Biochemist: What surface does this 64-residue minibinder cover on its target, a transporter substrate-binding domain-containing protein from Moraxella?

Target: MKRLALTALLAGILAGCATHAPTQAPTLTYDVVSDLDYMPYIYKDENGNIVGLEVDILTTIAKNQGFDVRFVPSTWETLFDDMTKHNAKLALNGMAVVDVDDKLATPSDSYMQSLDCMATTNPAYLNNWQGRSMAVVFEGEITNNLQEAGIKPSQFVEAPTQQTALKMVGDNQANLAMGDCTALRYYIKHEPMLQNYRFVVQELPNSDDPKNSRLVFGIAKNPALIQQINDGLATLKQTGELNKIKQKWRQ

Starting binder: MVFKSKRMLKRLIFLLENAVASGAKIKREPLARMMNEEFSYFDENTEFMKYQIERFEKILEKLS

The predicted pose of the binder on its target:
Amino acid sequence: MKRLALTALLAGILAGCATHAPTQAPTLTYDVVSDLDYMPYIYKDENGNIVGLEVDILTTIAKNQGFDVRFVPSTWETLFDDMTKHNAKLALNGMAVVDVDDKLATPSDSYMQSLDCMATTNPAYLNNWQGRSMAVVFEGEITNNLQEAGIKPSQFVEAPTQQTALKMVGDNQANLAMGDCTALRYYIKHEPMLQNYRFVVQELPNSDDPKNSRLVFGIAKNPALIQQINDGLATLKQTGELNKIKQKWRQ
Amino acid sequence: MVFKSKRMLKRLIFLLENAVASGAKIKREPLARMMNEEFSYFDENTEFMKYQIERFEKILEKLS
Repeated sequence: MKRLALTALLAGILAGCATHAPTQAPTLTYDVVSDLDYMPYIYKDENGNIVGLEVDILTTIAKNQGFDVRFVPSTWETLFDDMTKHNAKLALNGMAVVDVDDKLATPSDSYMQSLDCMATTNPAYLNNWQGRSMAVVFEGEITNNLQEAGIKPSQFVEAPTQQTALKMVGDNQANLAMGDCTALRYYIKHEPMLQNYRFVVQELPNSDDPKNSRLVFGIAKNPALIQQINDGLATLKQTGELNKIKQKWRQ
Repeated sequence: MVFKSKRMLKRLIFLLENAVASGAKIKREPLARMMNEEFSYFDENTEFMKYQIERFEKILEKLS
């Protein structure tokens, strides 16, 4: 009787002897090259954190597929060479299809389209933009060459950054600024130095060429990796997560 | 002059396309010289460079 009750207790209560410590296999880490200098796509915030629209897309794919991401600082000029040097899986730099070096990488499926825009504080300039002054992000020798060709200085005002080009328009130093639509809209909404102006933004006609406007990642030339990343993008499109990310960065 | 960004090159070419389309009188030689100087640093066999060179050559064809 005592031993029978003890046996029944041990058989049933031995579930209490089943301690369950979680075990965790190491996750793979994918190296990703970027110049980390293209707000809002991928950039360093004020605290040095790597953030942006492309970061949210890639880290959501990584979470869904169970890999980690490590960003490797690069430059635009060396991006794809650094991808090879560091054996990186991806390049993220706010790139259109045409920007991907097809010798060293394969463009992903497109995650969005971004056209070119003009921005101004006087909407009348959008109806008759030829002959208006434009703040441009060009180096000084390019501006001199344009003037030598007969393009008047009053048509082009050099700016060191896109944000400065927008500020020049706000300060009436130029009539218009031109740039990537996504970036221009983001800067107008979020840059502290631009908050005292009221811009209007218009998409440029004929800026929707797919090679120039479809935004992509650069993927290392590995067929399994290419399929993996494109499947990740397709999943985000199907679930609506991609649209939520894009809406977040429009705000 | 060397472009530090391919995005700036795309925008330059767009502005030139529109200046020509507006009927502005533009000298060909300074633009041809700029093309030779600025595009010599890029790998011309990339999809980016092939596309931009093609656009720039179309601009030059339209100039008197």

Structural biologist: A hydrophobic patch of strands and a neighbouring helix, bordered by acidic residues. All structures and binding effects here are computed, not measured. Each design modifies the parent, the best design so far.

Biochemist: What does R11→F/N18→Q/S22→E do?

Structural biologist: Predicted affinity is about unchanged, so the parent stays. These first-helix positions keep their target partners, M178, W129 and Q130 respectively. The phenylalanine adds target G179 and the glutamate adds W129, without net benefit.

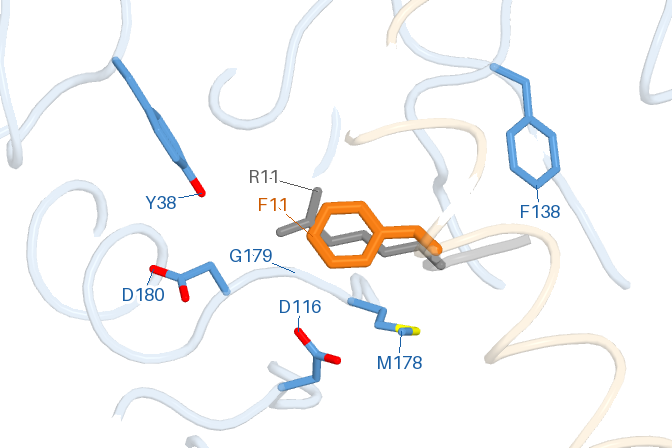
R11→F near target M178 and G179, with the old side chain gray, the new one orange and target residues blue. Throughout, dashed lines are the polar contacts of just the one model drawn; the description keeps to bonds found in a majority of the models.

Biochemist: And L15→E?

Structural biologist: Predicted affinity is lower. In the first helix, binder L15 nestles among target M134, V136, F138, F156 and M178. The variant has no reliable placement, plausibly because burying a charge there is costly.

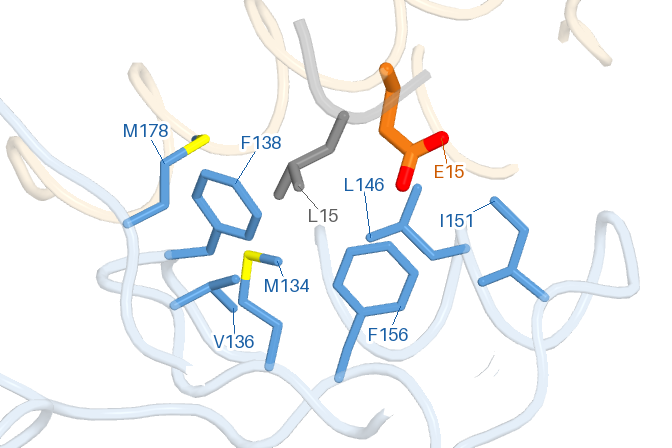
L15→E on the parent's pose, near target M134, V136 and F156.

Biochemist: What about L12→E/L15→A?

Structural biologist: It lowers predicted affinity, and the binding geometry is uncertain. Binder L12 normally meets target I142 and L146. Glutamate probably suits those hydrocarbons poorly, while alanine would underfill the neighbouring pocket.

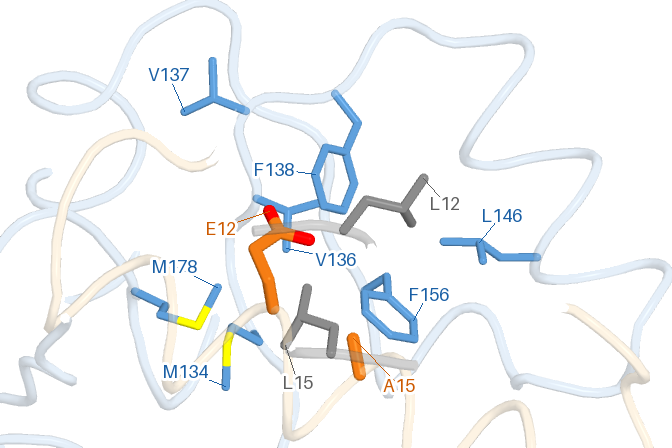
L12→E/L15→A on the parent's pose, near target F138 and L146.

Biochemist: How does S5→N/L15→N/M34→S fare?

Structural biologist: Predicted affinity drops, with no dependable pose. Binder S5 only grazes the target, but M34, in the second helix, lies against target N145 and L146. Polar replacements at 15 and 34 may both sacrifice hydrophobic packing.

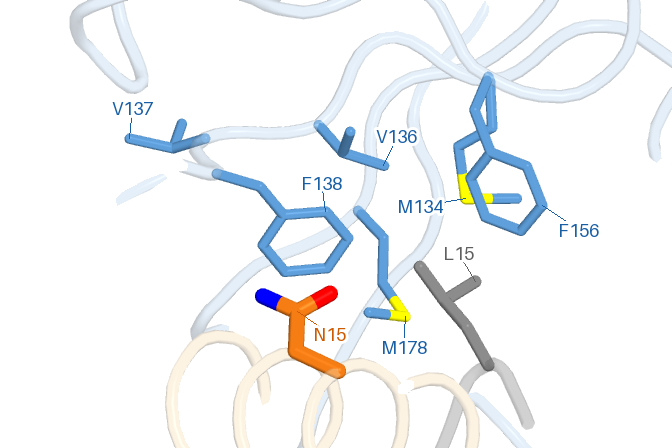
L15→N on the parent's pose, near target V136 and F156.

Biochemist: And L15→F/K27→F/R33→H?

Structural biologist: This design has lower predicted affinity and cannot be placed confidently. In the parent, K27 makes a backbone hydrogen bond with target A149, and R33 a salt bridge with target E148. Histidine may forfeit that bridge, and phenylalanine may crowd leucine's pocket.

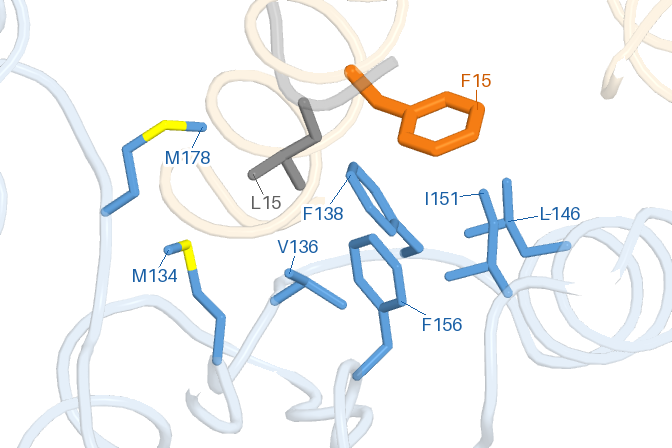
L15→F on the parent's pose, near target F138 and F156.

Biochemist: What happens with F3→Y/M34→F?

Structural biologist: Predicted affinity is much higher, and this becomes the parent. Binder loop residue 3 moves from target I142 to W76, while binder F34 takes up I142 and retains N145 and L146. Binder R7 also gains a salt bridge to target D116. The ring at 34 may cover the target helix better, but neither mutation is tested alone.

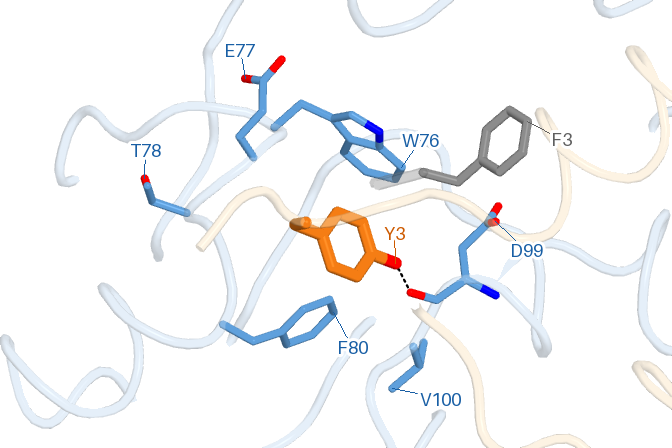
F3→Y near target W76 and E77.

Biochemist: What of N18→E/S22→R?

Structural biologist: Predicted affinity goes down. Binder residue 18 trades target W129, Q130 and a hydrogen bond to the G131 backbone for L204, while the arginine reaches target L126 and W129. The binder shifts, and lost contacts with target W76, A96 and V98 may outweigh those gains.

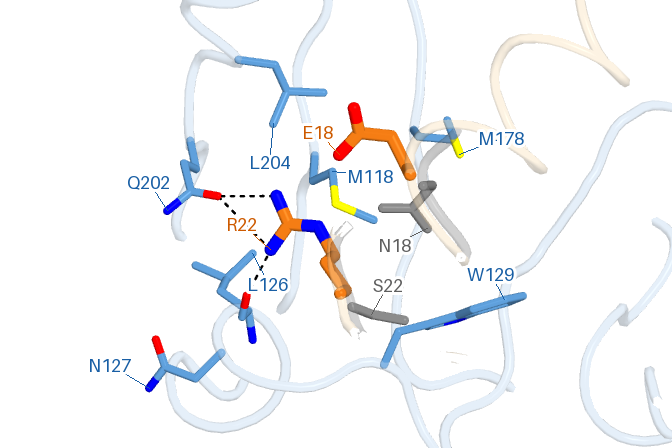
N18→E/S22→R near target L126, W129 and L204.

Biochemist: And T46→S?

Structural biologist: It gives higher predicted affinity and is carried forward. Neither loop residue touches the target steadily. Binder K10 switches its salt bridge from target D116 to D208, and binder Y3 loses its packing against W76, but the contacts don't explain the gain.

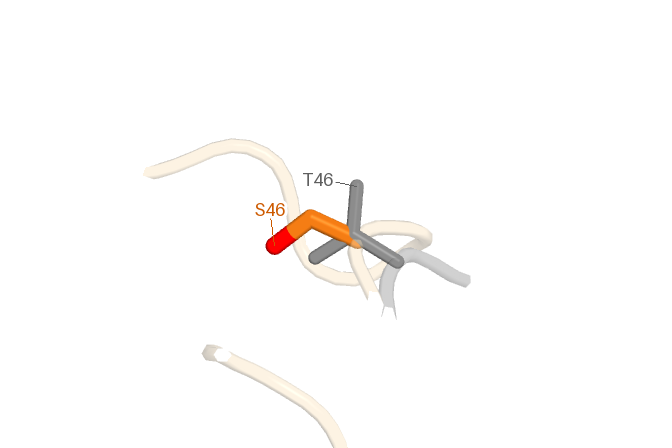
T46→S, with no target residue close enough to draw.

Biochemist: How about M1→Y/K25→L/F48→Y?

Structural biologist: Predicted affinity rises, and all three join the parent. Positions 1 and 25 still only brush the target, and 48, in the third helix, stays against target V98 and N212. Elsewhere, binder S5 and R7 gain hydrogen bonds to target D99, and K10 regains target D116, so the benefit may be indirect.

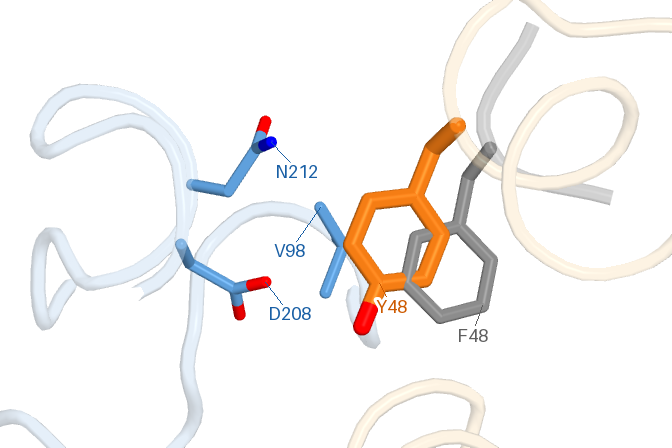
F48→Y near target V98, D208 and N212.

Biochemist: What does F14→I/L31→K/Y48→W give?

Structural biologist: Much lower predicted affinity, without a trustworthy pose. Binder F14 spans target W129, M178, L204 and P205, and L31 rests on target A149. Losing the ring at 14, charging 31 or enlarging 48 could each disturb the fit.

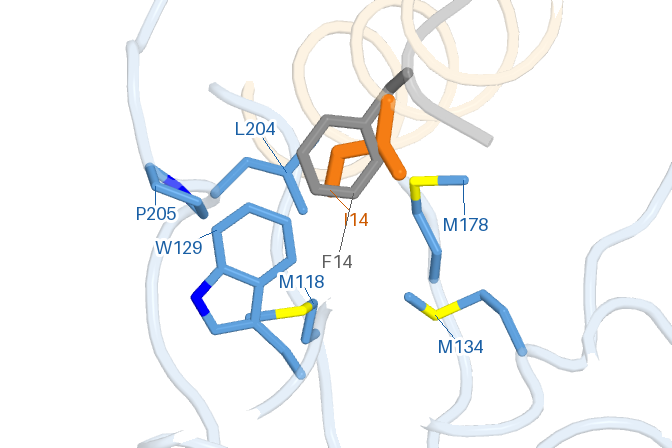
F14→I on the parent's pose, near target W129, M178 and L204.

Biochemist: And M8→V/Y48→L?

Structural biologist: Predicted affinity is lower. Valine still meets target F138, while leucine keeps V98 but exchanges N212 for V97 and K211. Binder K6 and R7 lose hydrogen bonds to target V98, D99 and L115, and binder E38 approaches target E141. Those losses and that repulsion may outweigh R7's new contacts.

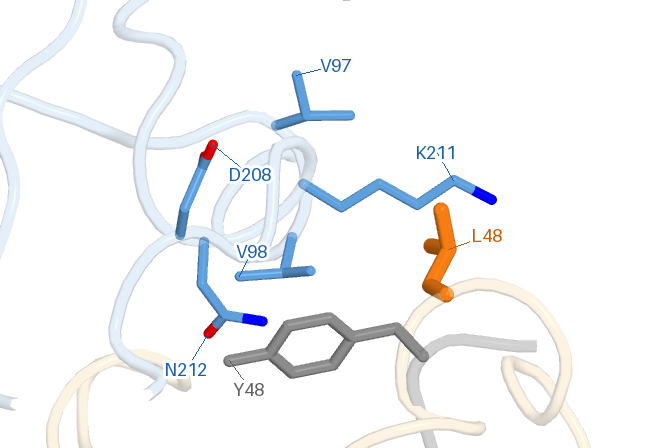
Y48→L near target V97, V98 and K211.

Biochemist: Where does Y3→R/Q52→Y lead?

Structural biologist: To lower predicted affinity. The arginine pairs with target D101, and the tyrosine hydrogen-bonds to target N212. However, position 3 loses its backbone bond to target W76, R7 its bond to target D99, and K10 its bridge to target D208. The new interactions apparently don't repay the old.

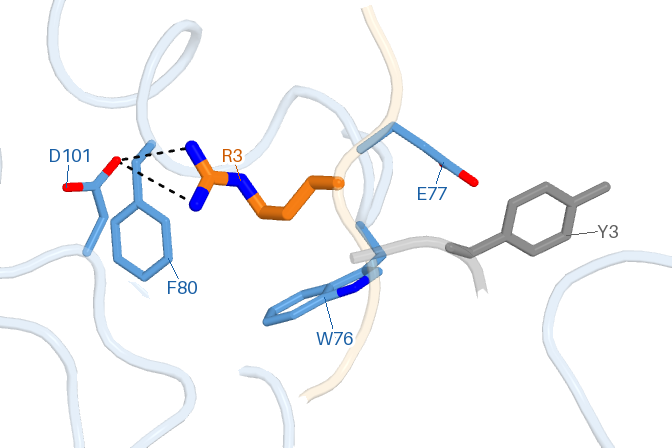
Y3→R near target W76, F80 and D101.

Biochemist: What about Y3→F/R7→K/E47→Q?

Structural biologist: Predicted affinity falls sharply, and the binder shifts. Its R7 bridges target D116 and D180 and hydrogen-bonds to the S114 and L115 backbone, whereas lysine hardly reaches the target. Arginine's branched tip probably sustains a network that a single amine cannot. Still, position 3 moves to target F138 and I142, and 47 to V100 and D102, so the cause may be shared.

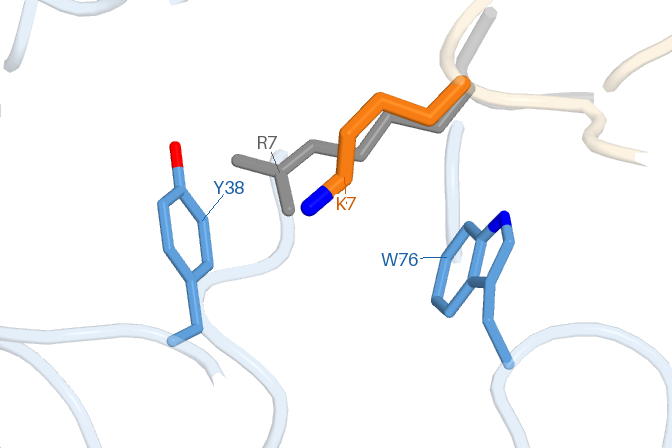
R7→K near target Y38 and W76.

Biochemist: And L12→K/S22→K?

Structural biologist: Predicted affinity is far lower, and no convincing pose emerges. Binder S22 is peripheral, whereas L12 sits against target F138, I142 and L146. Charge in that greasy patch is the likelier cause, consistent with the earlier design containing L12→E.

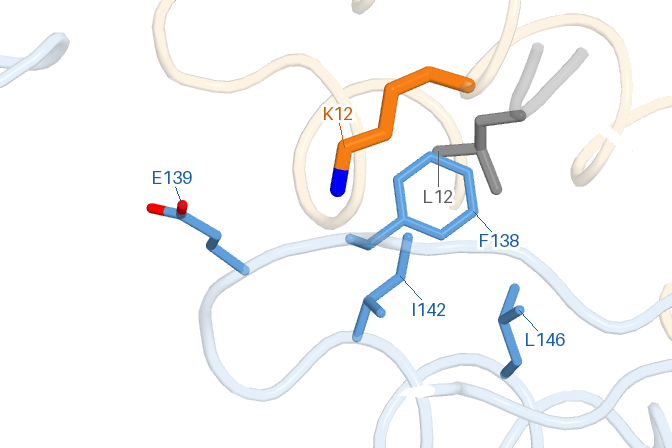
L12→K on the parent's pose, near target F138, I142 and L146.

Biochemist: How does R11→F/L12→V/K27→M compare?

Structural biologist: It shows a large drop in predicted affinity. Position 11 loses its salt bridge to target D116, valine no longer reaches target I142, and the pose moves. Methionine preserves the backbone bond to target A149. R11→F was tolerated in an earlier combination, but that parent had no such bridge to lose.

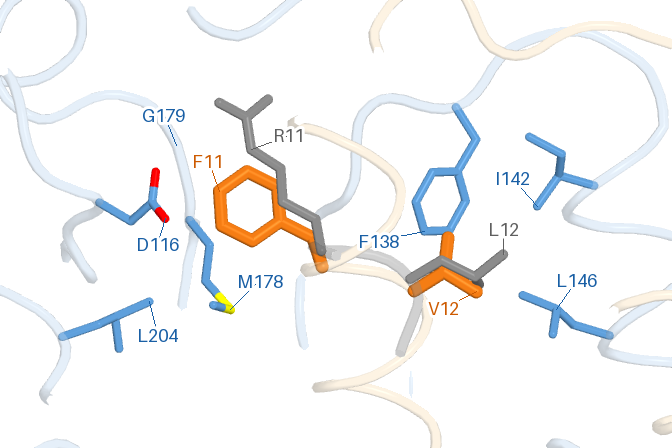
R11→F/L12→V near target D116, I142 and M178.

Biochemist: And K10→Q/F14→Y/L25→M?

Structural biologist: Predicted affinity is much lower. Glutamine replaces salt bridges to target D116 and D208 with hydrogen bonds to D116 and N212. Tyrosine bonds to the target backbone at P205 and S207 but leaves W129, while position 25 remains marginal. Binder L15 also loses target V136 and M178, so both charge pairing and hydrophobic fit seem to suffer.

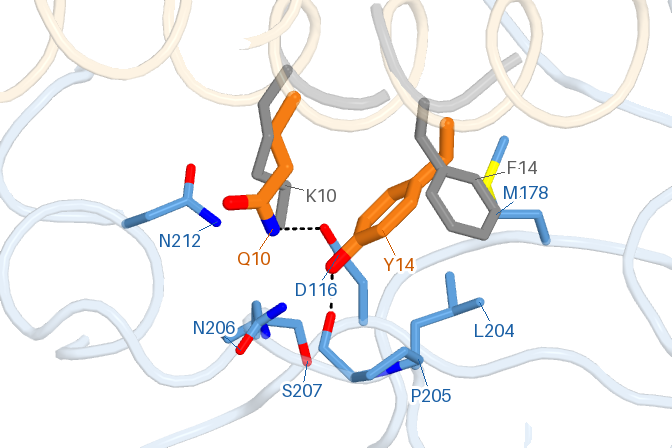
K10→Q/F14→Y near target D116, P205 and S207.

Biochemist: Which design is best overall?

Structural biologist: The one carrying M1→Y/F3→Y/K25→L/M34→F/T46→S/F48→Y. Its predicted affinity is far higher than the starting binder's, and its interface is modelled with confidence.

Final binder: YVYKSKRMLKRLIFLLENAVASGALIKREPLARFMNEEFSYFDENSEYMKYQIERFEKILEKLS

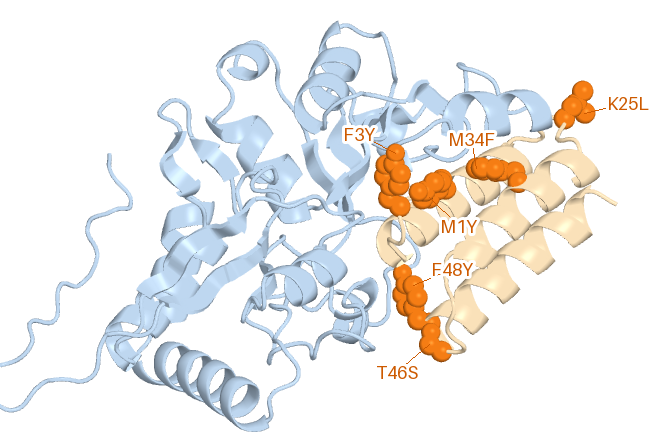
The final complex, with the target pale blue, the binder pale orange and side chains that differ from the start as orange spheres.

Biochemist: So what does this target want from a binder?

Structural biologist: The predictions favor a first helix that combines hydrophobic packing with positive charge. Binder L12, F14 and L15 cover the patch around target F138 and M178, while binder R7, K10 and R11 engage the acidic group of target D116, D180 and D208. Around that core, they favor binder Y3 and F34 together, serine at 46, and tyrosine at 48 against target V98 and N212.

They disfavor charge at 12 or 15, a smaller, polar or bulkier replacement for L15, and designs that replace F14 or give up the first helix's salt bridges. Most of these preferences are inferred from combined mutations, since only L15→E and T46→S are examined alone.